# Mutating a minibinder against UPF0102 protein D3874_24765

The binder covered a patch of the Rhodospirillales UPF0102 protein D3874_24765 where a partly hydrophobic helix lay between arginine-bearing strands and a proline-containing loop.

Target sequence: MSLKARRQAQRAGRLAEFFAATSLRLRGWRIVARDWRCKQGEIDLVARRGGVVAFIEVKRRDGWTAAADAVSLRQRQRIGRAAAFFLAQHPGLASLQPRFDAILIVPWRPPSHIRDAWRID

Starting binder, with 69 residues and three helices: MIRLTEAERRRIARVAARPYRRVVREIESNPDRSPEQNRRDLRRLRAQQESDDGKYYYYEMVLEARRER

Computed backbone of the complex, before any changes:
């Protein structure tokens, strides 16, 4: 992959996450964080609405063959650890119910929000 | 690549106007992000609307949000 193609792929990824954030805003969510990173892992989006704080993985797919690629067990664990660290640093969110969601981005279709996509143990 | 007629642009703008203004207000007043993050998000939101692809995609998101509400 050329350097130019790599830069374009990075831009497309950032746009996909922004479209996911816009979709959430249209549904009444407030975006708390984007591309949040810590030692334990990364979270694509953190958003809140009512009594819920959602930790959201944004997945891109090229077409209709996106039978849901489940977020792997290892990635679920990393996101779960990152979410715990996030909540420890944001005591204002402590009363909200945490939830793990996914947003699927397929070209030329509105983002698909999968609520409560997995649970942590 | 989508190309919209002028009539389609007007219809889309009219349908999406109130949802768009609400999103703008929520970005501008978002207490969970810095003012610089809010300004950057607003610039990116406006950039989405510059192309016919972006206008149509935003419109589709508005319609989908109404159906889910």

All structures and effects on binding here were computational predictions, not measurements. Each variant was built on the running best and compared with it. Residues belong to the binder unless labelled as the target's.

## Asparagine 30 to phenylalanine, aspartate 32 to lysine

With the starting design as the baseline, these mutations sharply lowered predicted affinity. In the loop after the first helix, Asn30 had hydrogen-bonded to the backbone of target Ile31, and Asp32 had formed a salt bridge with target Arg30. No reliable pose emerged, perhaps because phenylalanine cannot make that hydrogen bond and lysine repels arginine.

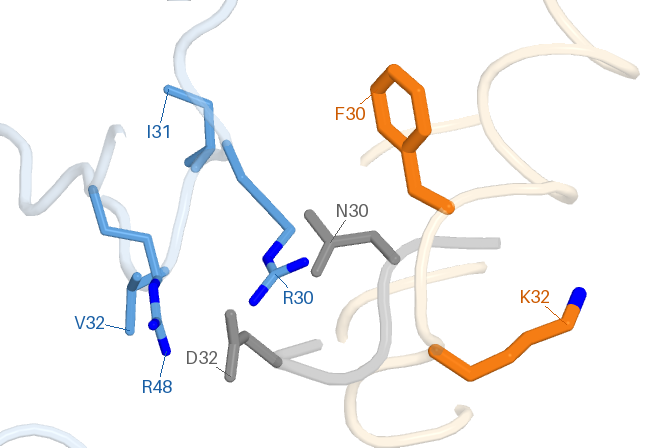
Phe30 and Lys32 (orange) replacing Asn30 and Asp32 (gray), overlaid on the earlier pose near target Arg30 and Ile31 (blue). Dashes in these pictures mark polar contacts in a single prediction; the text follows the consensus of the predictions, so the two can differ.

## Aspartate 32 to tyrosine, glutamate 64 to alanine

Under this variant, interaction with the target was predicted to be favoured. Tyr32 gave up the salt bridge but lay against the target's Arg30, Val32, Arg48 and Leu93, hydrogen-bonding to Arg48. Ala64, in the third helix, still touched target Pro110. The ring's broader contact may have helped, though neither mutation was tested alone. This became the running best.

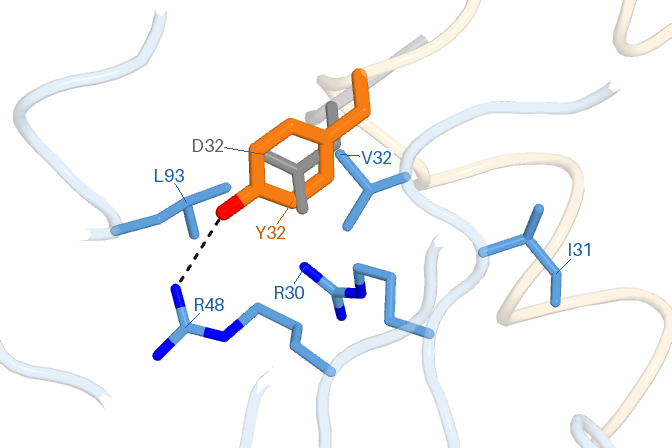
Aspartate 32 to tyrosine, with target Arg30, Val32, Arg48 and Leu93.

## Glutamate 26 to histidine, isoleucine 27 to phenylalanine

Basically, this pair pushed modelled binding steeply downward. In the first helix, Glu26 had grazed the target's Arg25 and Trp29, while Ile27 rested against that arginine. The variant could not be placed convincingly; two rings may have crowded this spot.

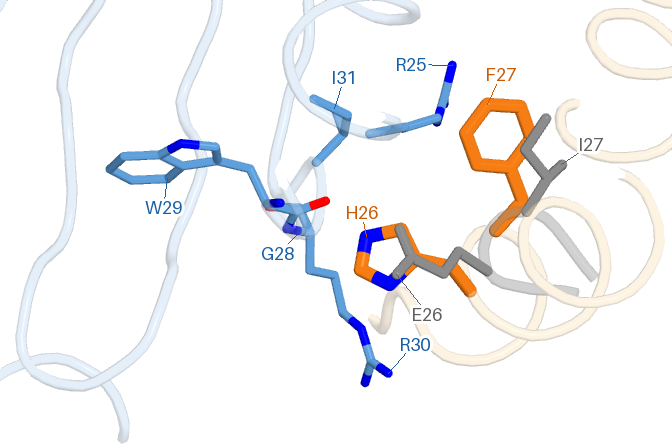
His26 and Phe27 replacing Glu26 and Ile27, overlaid on the earlier pose near target Arg25 and Trp29.

## Arginine 33 to isoleucine, methionine 61 to leucine

Introducing these mutations left predicted affinity essentially unchanged. Ile33 removed a positive loop charge near the target's Arg25 and Arg34 and touched its Ile31 and Ala33. Leu61, in the third helix, kept target Thr22 and Pro111 and added Leu26. Contacts lost at Asn30 and Tyr57 may have offset any benefit.

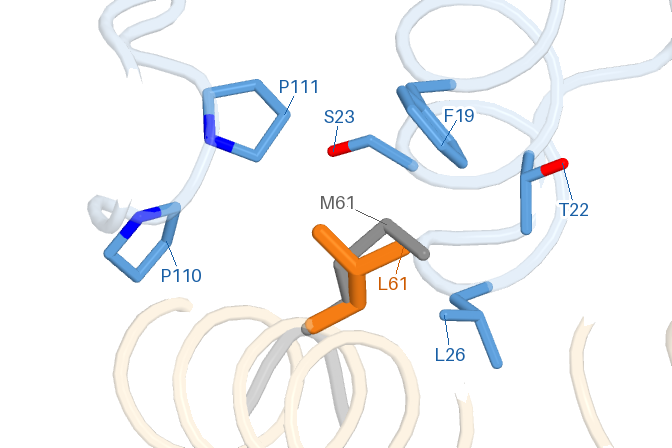
Methionine 61 to leucine, with target Thr22, Leu26 and Pro111.

## Aspartate 41 to asparagine, tyrosine 58 to serine

Against the running best, this variant greatly lowered computed affinity. Asp41, in the second helix, had bridged target Arg25 and Arg34, while Tyr58, in the third, covered target Thr22 and Leu26. Losing the charge, the ring or both could explain why no dependable pose remained.

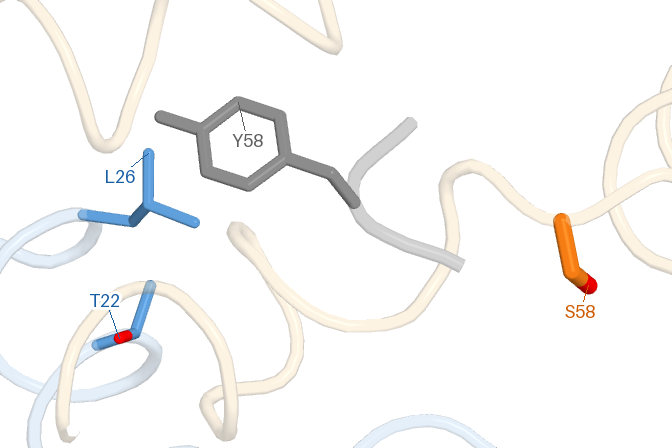
Tyrosine 58 to serine, overlaid on the earlier pose near target Thr22 and Leu26.

## Glutamate 26 to threonine, glutamate 60 to glycine

With these mutations, the modelled interaction was disfavoured. The binder shifted, bringing Thr26 against target Ile114 and pulling Asn30 and Tyr32 off target Arg30. Gly60 lost glutamate's faint contact with target Pro110, and glycine may also have loosened the third helix.

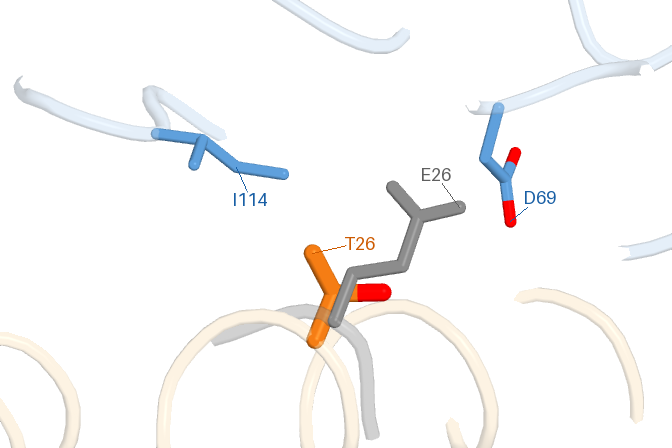
Glutamate 26 to threonine near target Asp69 and Ile114, with the old binder overlaid on the new pose.

## Tyrosine 58 to phenylalanine, glutamate 60 to phenylalanine

These mutations moved predicted binding almost nowhere. Phe58 still covered target Thr22 and Leu26, suggesting that the hydroxyl was dispensable. Phe60 settled against target Pro110 without evident benefit.

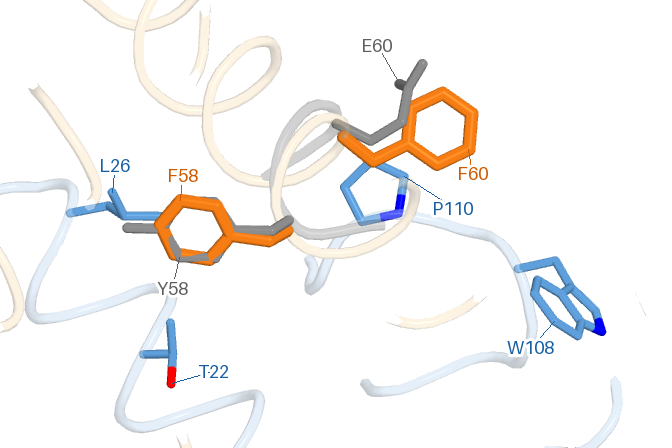
Phenylalanines replacing Tyr58 and Glu60, with target Thr22, Leu26 and Pro110.

## Methionine 61 to arginine, alanine 65 to leucine

Introducing this pair greatly decreased predicted affinity. Arg61 touched target Leu26 instead of Thr22 and Pro111, and Leu65 lost alanine's contacts with target Leu26 and Arg27. Tyr57 also lost its hydrogen bond to the backbone of target Arg109. Added charge and bulk probably disturbed the third helix's fit.

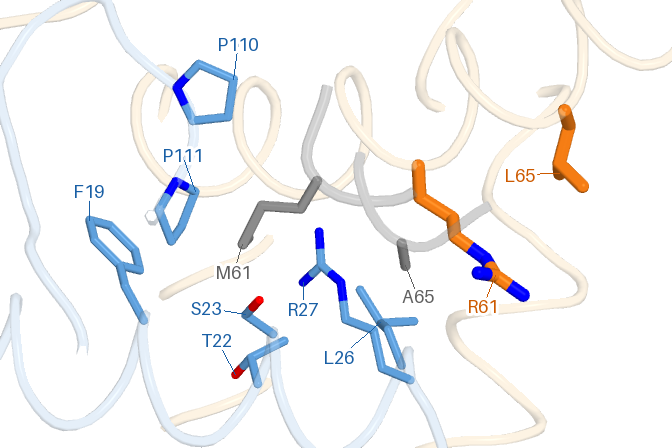
Arg61 and Leu65 replacing Met61 and Ala65, with target Thr22, Leu26, Arg27 and Pro111.

## Tyrosine 32 to aspartate, arginine 44 to methionine

This variant kept computed affinity near that of the running best. Asp32 recovered its salt bridge with target Arg30. Met44, in the second helix, stayed on target Phe18 while removing a positive charge near target Arg14. Either the two effects cancelled, or aspartate served about as well as tyrosine.

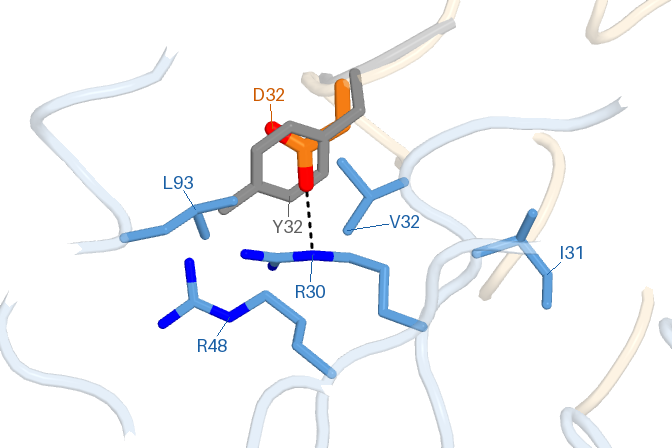
Tyrosine 32 to aspartate, with target Arg30, Val32 and Arg48.

## Leucine 45 to tyrosine, tyrosine 57 to glutamate

Under this variant, the predicted interaction was strongly disfavoured. Leu45, in the second helix, had met target Phe18, and Tyr57 had lain against target Phe19, Arg109 and Pro110. The pose became uncertain, possibly through crowding at 45 or charge on a largely nonpolar patch at 57.

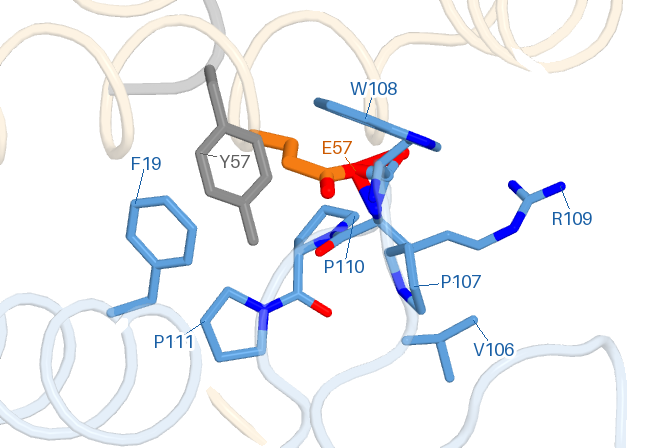
Tyrosine 57 to glutamate, with target Phe19, Arg109 and Pro110.

## Aspartate 41 to glutamate, glutamate 60 to lysine

Basically, this pair left modelled binding where it was. Glu41 preserved the salt bridges to target Arg25 and Arg34, suggesting that charge mattered more than length. Lys60 hydrogen-bonded to the backbone of target Trp108, while Arg22 lost its bond to the backbone of target Leu26.

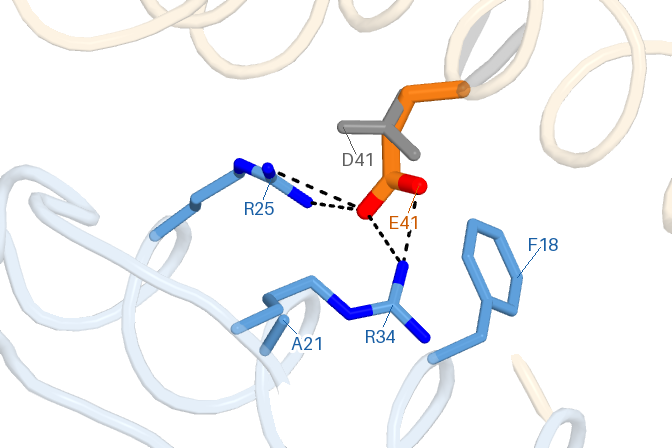
Aspartate 41 to glutamate, with target Arg25 and Arg34.

## Isoleucine 27 to glutamine, leucine 45 to tryptophan

Introducing these mutations decreased predicted affinity severely, leaving no credible pose. Glutamine put a polar group where Ile27 had met target Arg25, and tryptophan added bulk where Leu45 had met target Phe18. Either could have spoiled a close fit.

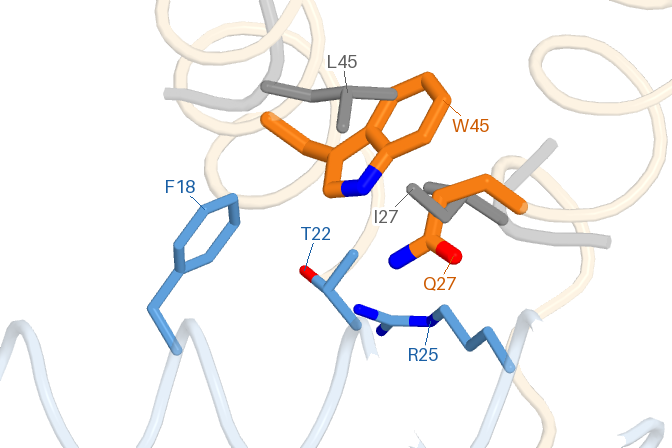
Gln27 and Trp45 replacing Ile27 and Leu45, overlaid on the earlier pose near target Phe18 and Arg25.

## Valine 23 to isoleucine, leucine 45 to lysine

Relative to the running best, this pair lowered computed affinity drastically, again without a trustworthy pose. Val23, in the first helix, had touched target Arg25 and Leu26. Isoleucine was a modest change, so suspicion fell on lysine, which replaced target Phe18's hydrophobic partner with a charge near target Arg25.

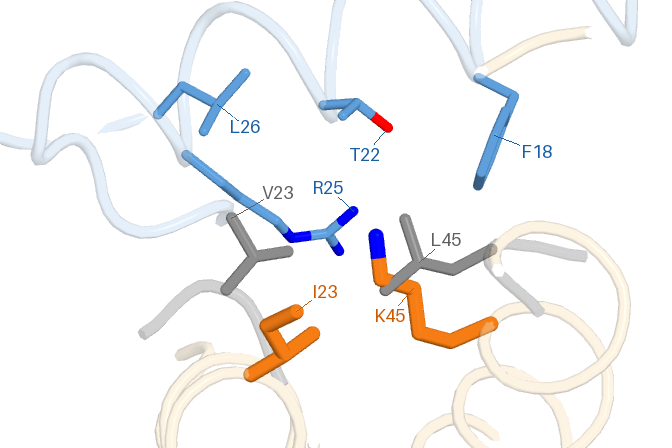
Ile23 and Lys45 replacing Val23 and Leu45, overlaid on the earlier pose near target Phe18, Arg25 and Leu26.

## Methionine 61 to glutamine, glutamate 68 to tryptophan

In this variant, interaction was computed to be disfavoured. Gln61 kept methionine's contacts but was more polar. Trp68, late in the third helix, traded salt bridges with target Arg27 and Arg115 for packing against target Arg27, Pro111 and Ser112. Tyr57 also lost hold of target Arg109 and Pro110. The new packing apparently did not repay these losses.

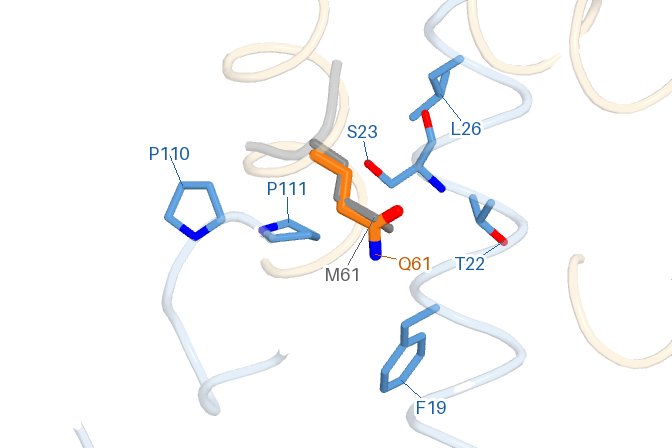
Methionine 61 to glutamine, with target Thr22 and Pro111.

## Arginine 33 to tyrosine, methionine 61 to isoleucine

This pair pushed predicted binding downward. Tyr33 hydrogen-bonded to target Arg34, and Ile61 exchanged target Thr22 for Phe19, Ser23 and Leu26. Arg22 lost its hydrogen bond and Tyr57 left target Pro110, but the contacts did not clearly explain the decline.

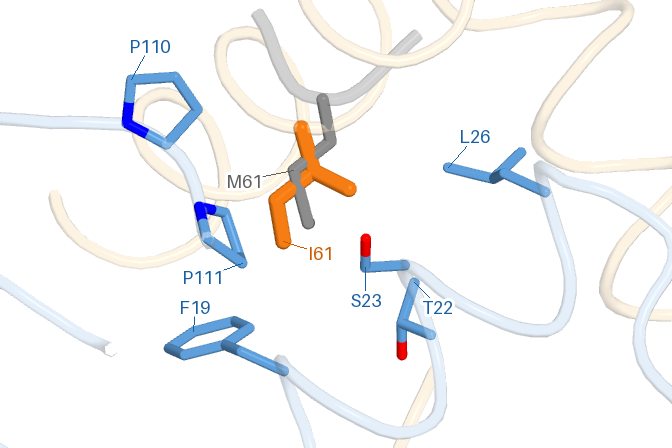
Methionine 61 to isoleucine, with target Phe19, Ser23, Leu26 and Pro111.

## Valine 23 to isoleucine, tyrosine 57 to histidine

Introducing these mutations left modelled affinity about the same. Ile23 kept valine's contacts, further implicating Lys45 in the earlier decline. His57 retained only target Phe19, so the hydrogen bond to target Arg109 appeared dispensable.

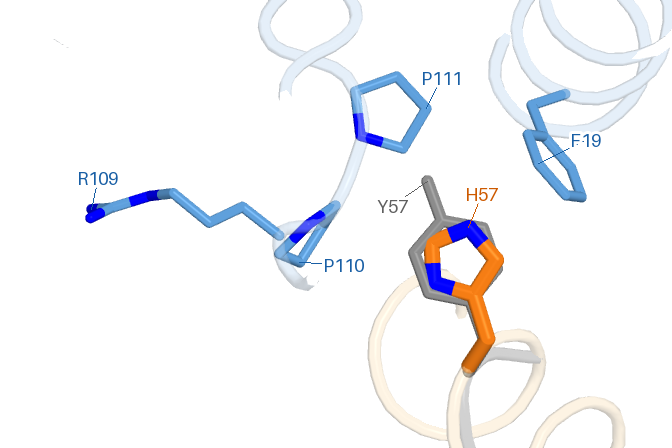
Tyrosine 57 to histidine, with target Phe19, Arg109 and Pro110.

## Tyrosine 57 to methionine, tyrosine 58 to asparagine

With the running best as the baseline, this pair held predicted affinity roughly level. Met57 touched target Phe19 and Trp108. Asn58 made no lasting contact, but Tyr20 took over target Thr22 and Leu26, perhaps compensating. This tolerance pointed toward Asn41 as the larger problem in the earlier variant with Ser58.

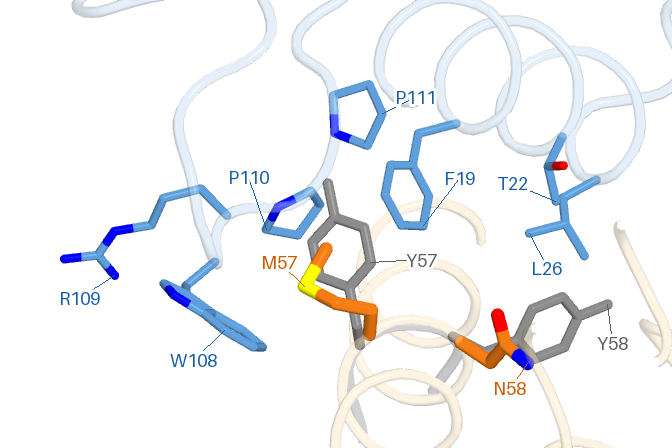
Met57 and Asn58 replacing two tyrosines, with target Phe19, Thr22, Leu26 and Trp108.

## Arginine 33 to leucine, arginine 44 to glutamate

Under this variant, the predicted interaction was favoured. Leu33 nestled against target Ile31, Ala33 and Arg34, while Glu44 kept target Phe18 and added Leu15. Both mutations removed positive charges near target arginines, plausibly easing repulsion. Earlier variants replacing only one of these arginines had brought no gain, so neither mutation could take sole credit. This became the running best.

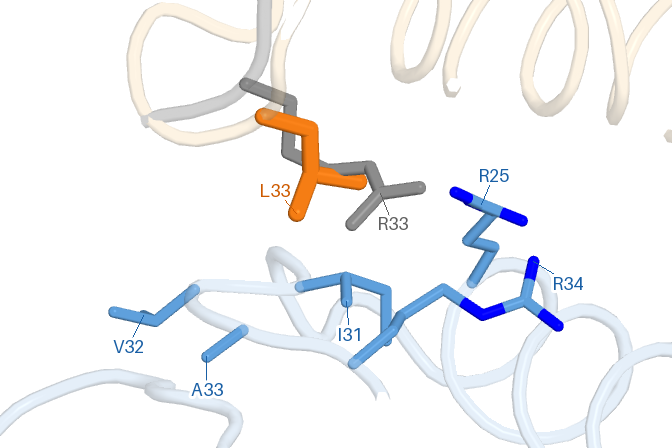
Arginine 33 to leucine, with target Ile31, Ala33 and Arg34.

## What the target wants from a binder

That last variant was the overall best, carrying Tyr32, Leu33, Glu44 and Ala64. It had a confidently modelled interface and higher predicted affinity than the start.

Final binder: MIRLTEAERRRIARVAARPYRRVVREIESNPYLSPEQNRRDLRELRAQQESDDGKYYYYEMVLAARRER

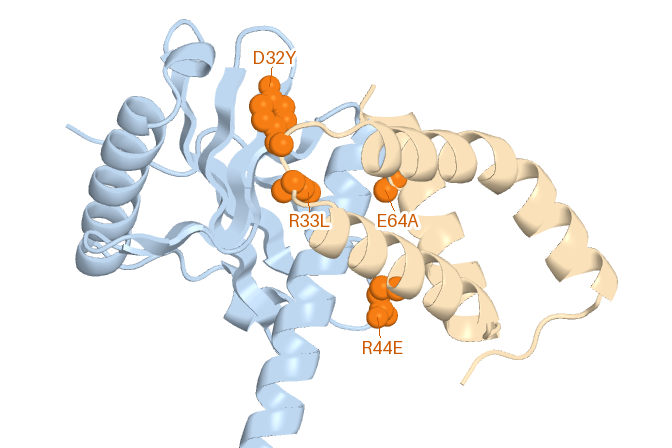
The final complex, with the target pale blue, the binder pale orange and the mutated side chains as orange spheres.

Because mutations came in pairs, the preferences at single positions remain inferences. Along the target's helix, the predictions favoured moderately sized hydrophobic side chains: Leu45 against target Phe18, Ile27 against target Arg25, valine or isoleucine at 23, and methionine or leucine at 61.

Facing the target's arginines, they favoured an acid at 41, along with Glu26 and Glu68, all forming salt bridges in the final model. In the loop, they favoured Asn30 for its hydrogen bond, tyrosine or aspartate at 32, and leucine at 33 together with glutamate at 44. Positions 57, 58 and 60 tolerated several replacements.

The predictions argued against positive charge near target arginines, rings or lysine at 45, strongly polar side chains at 61, and added bulk at 27 or 65.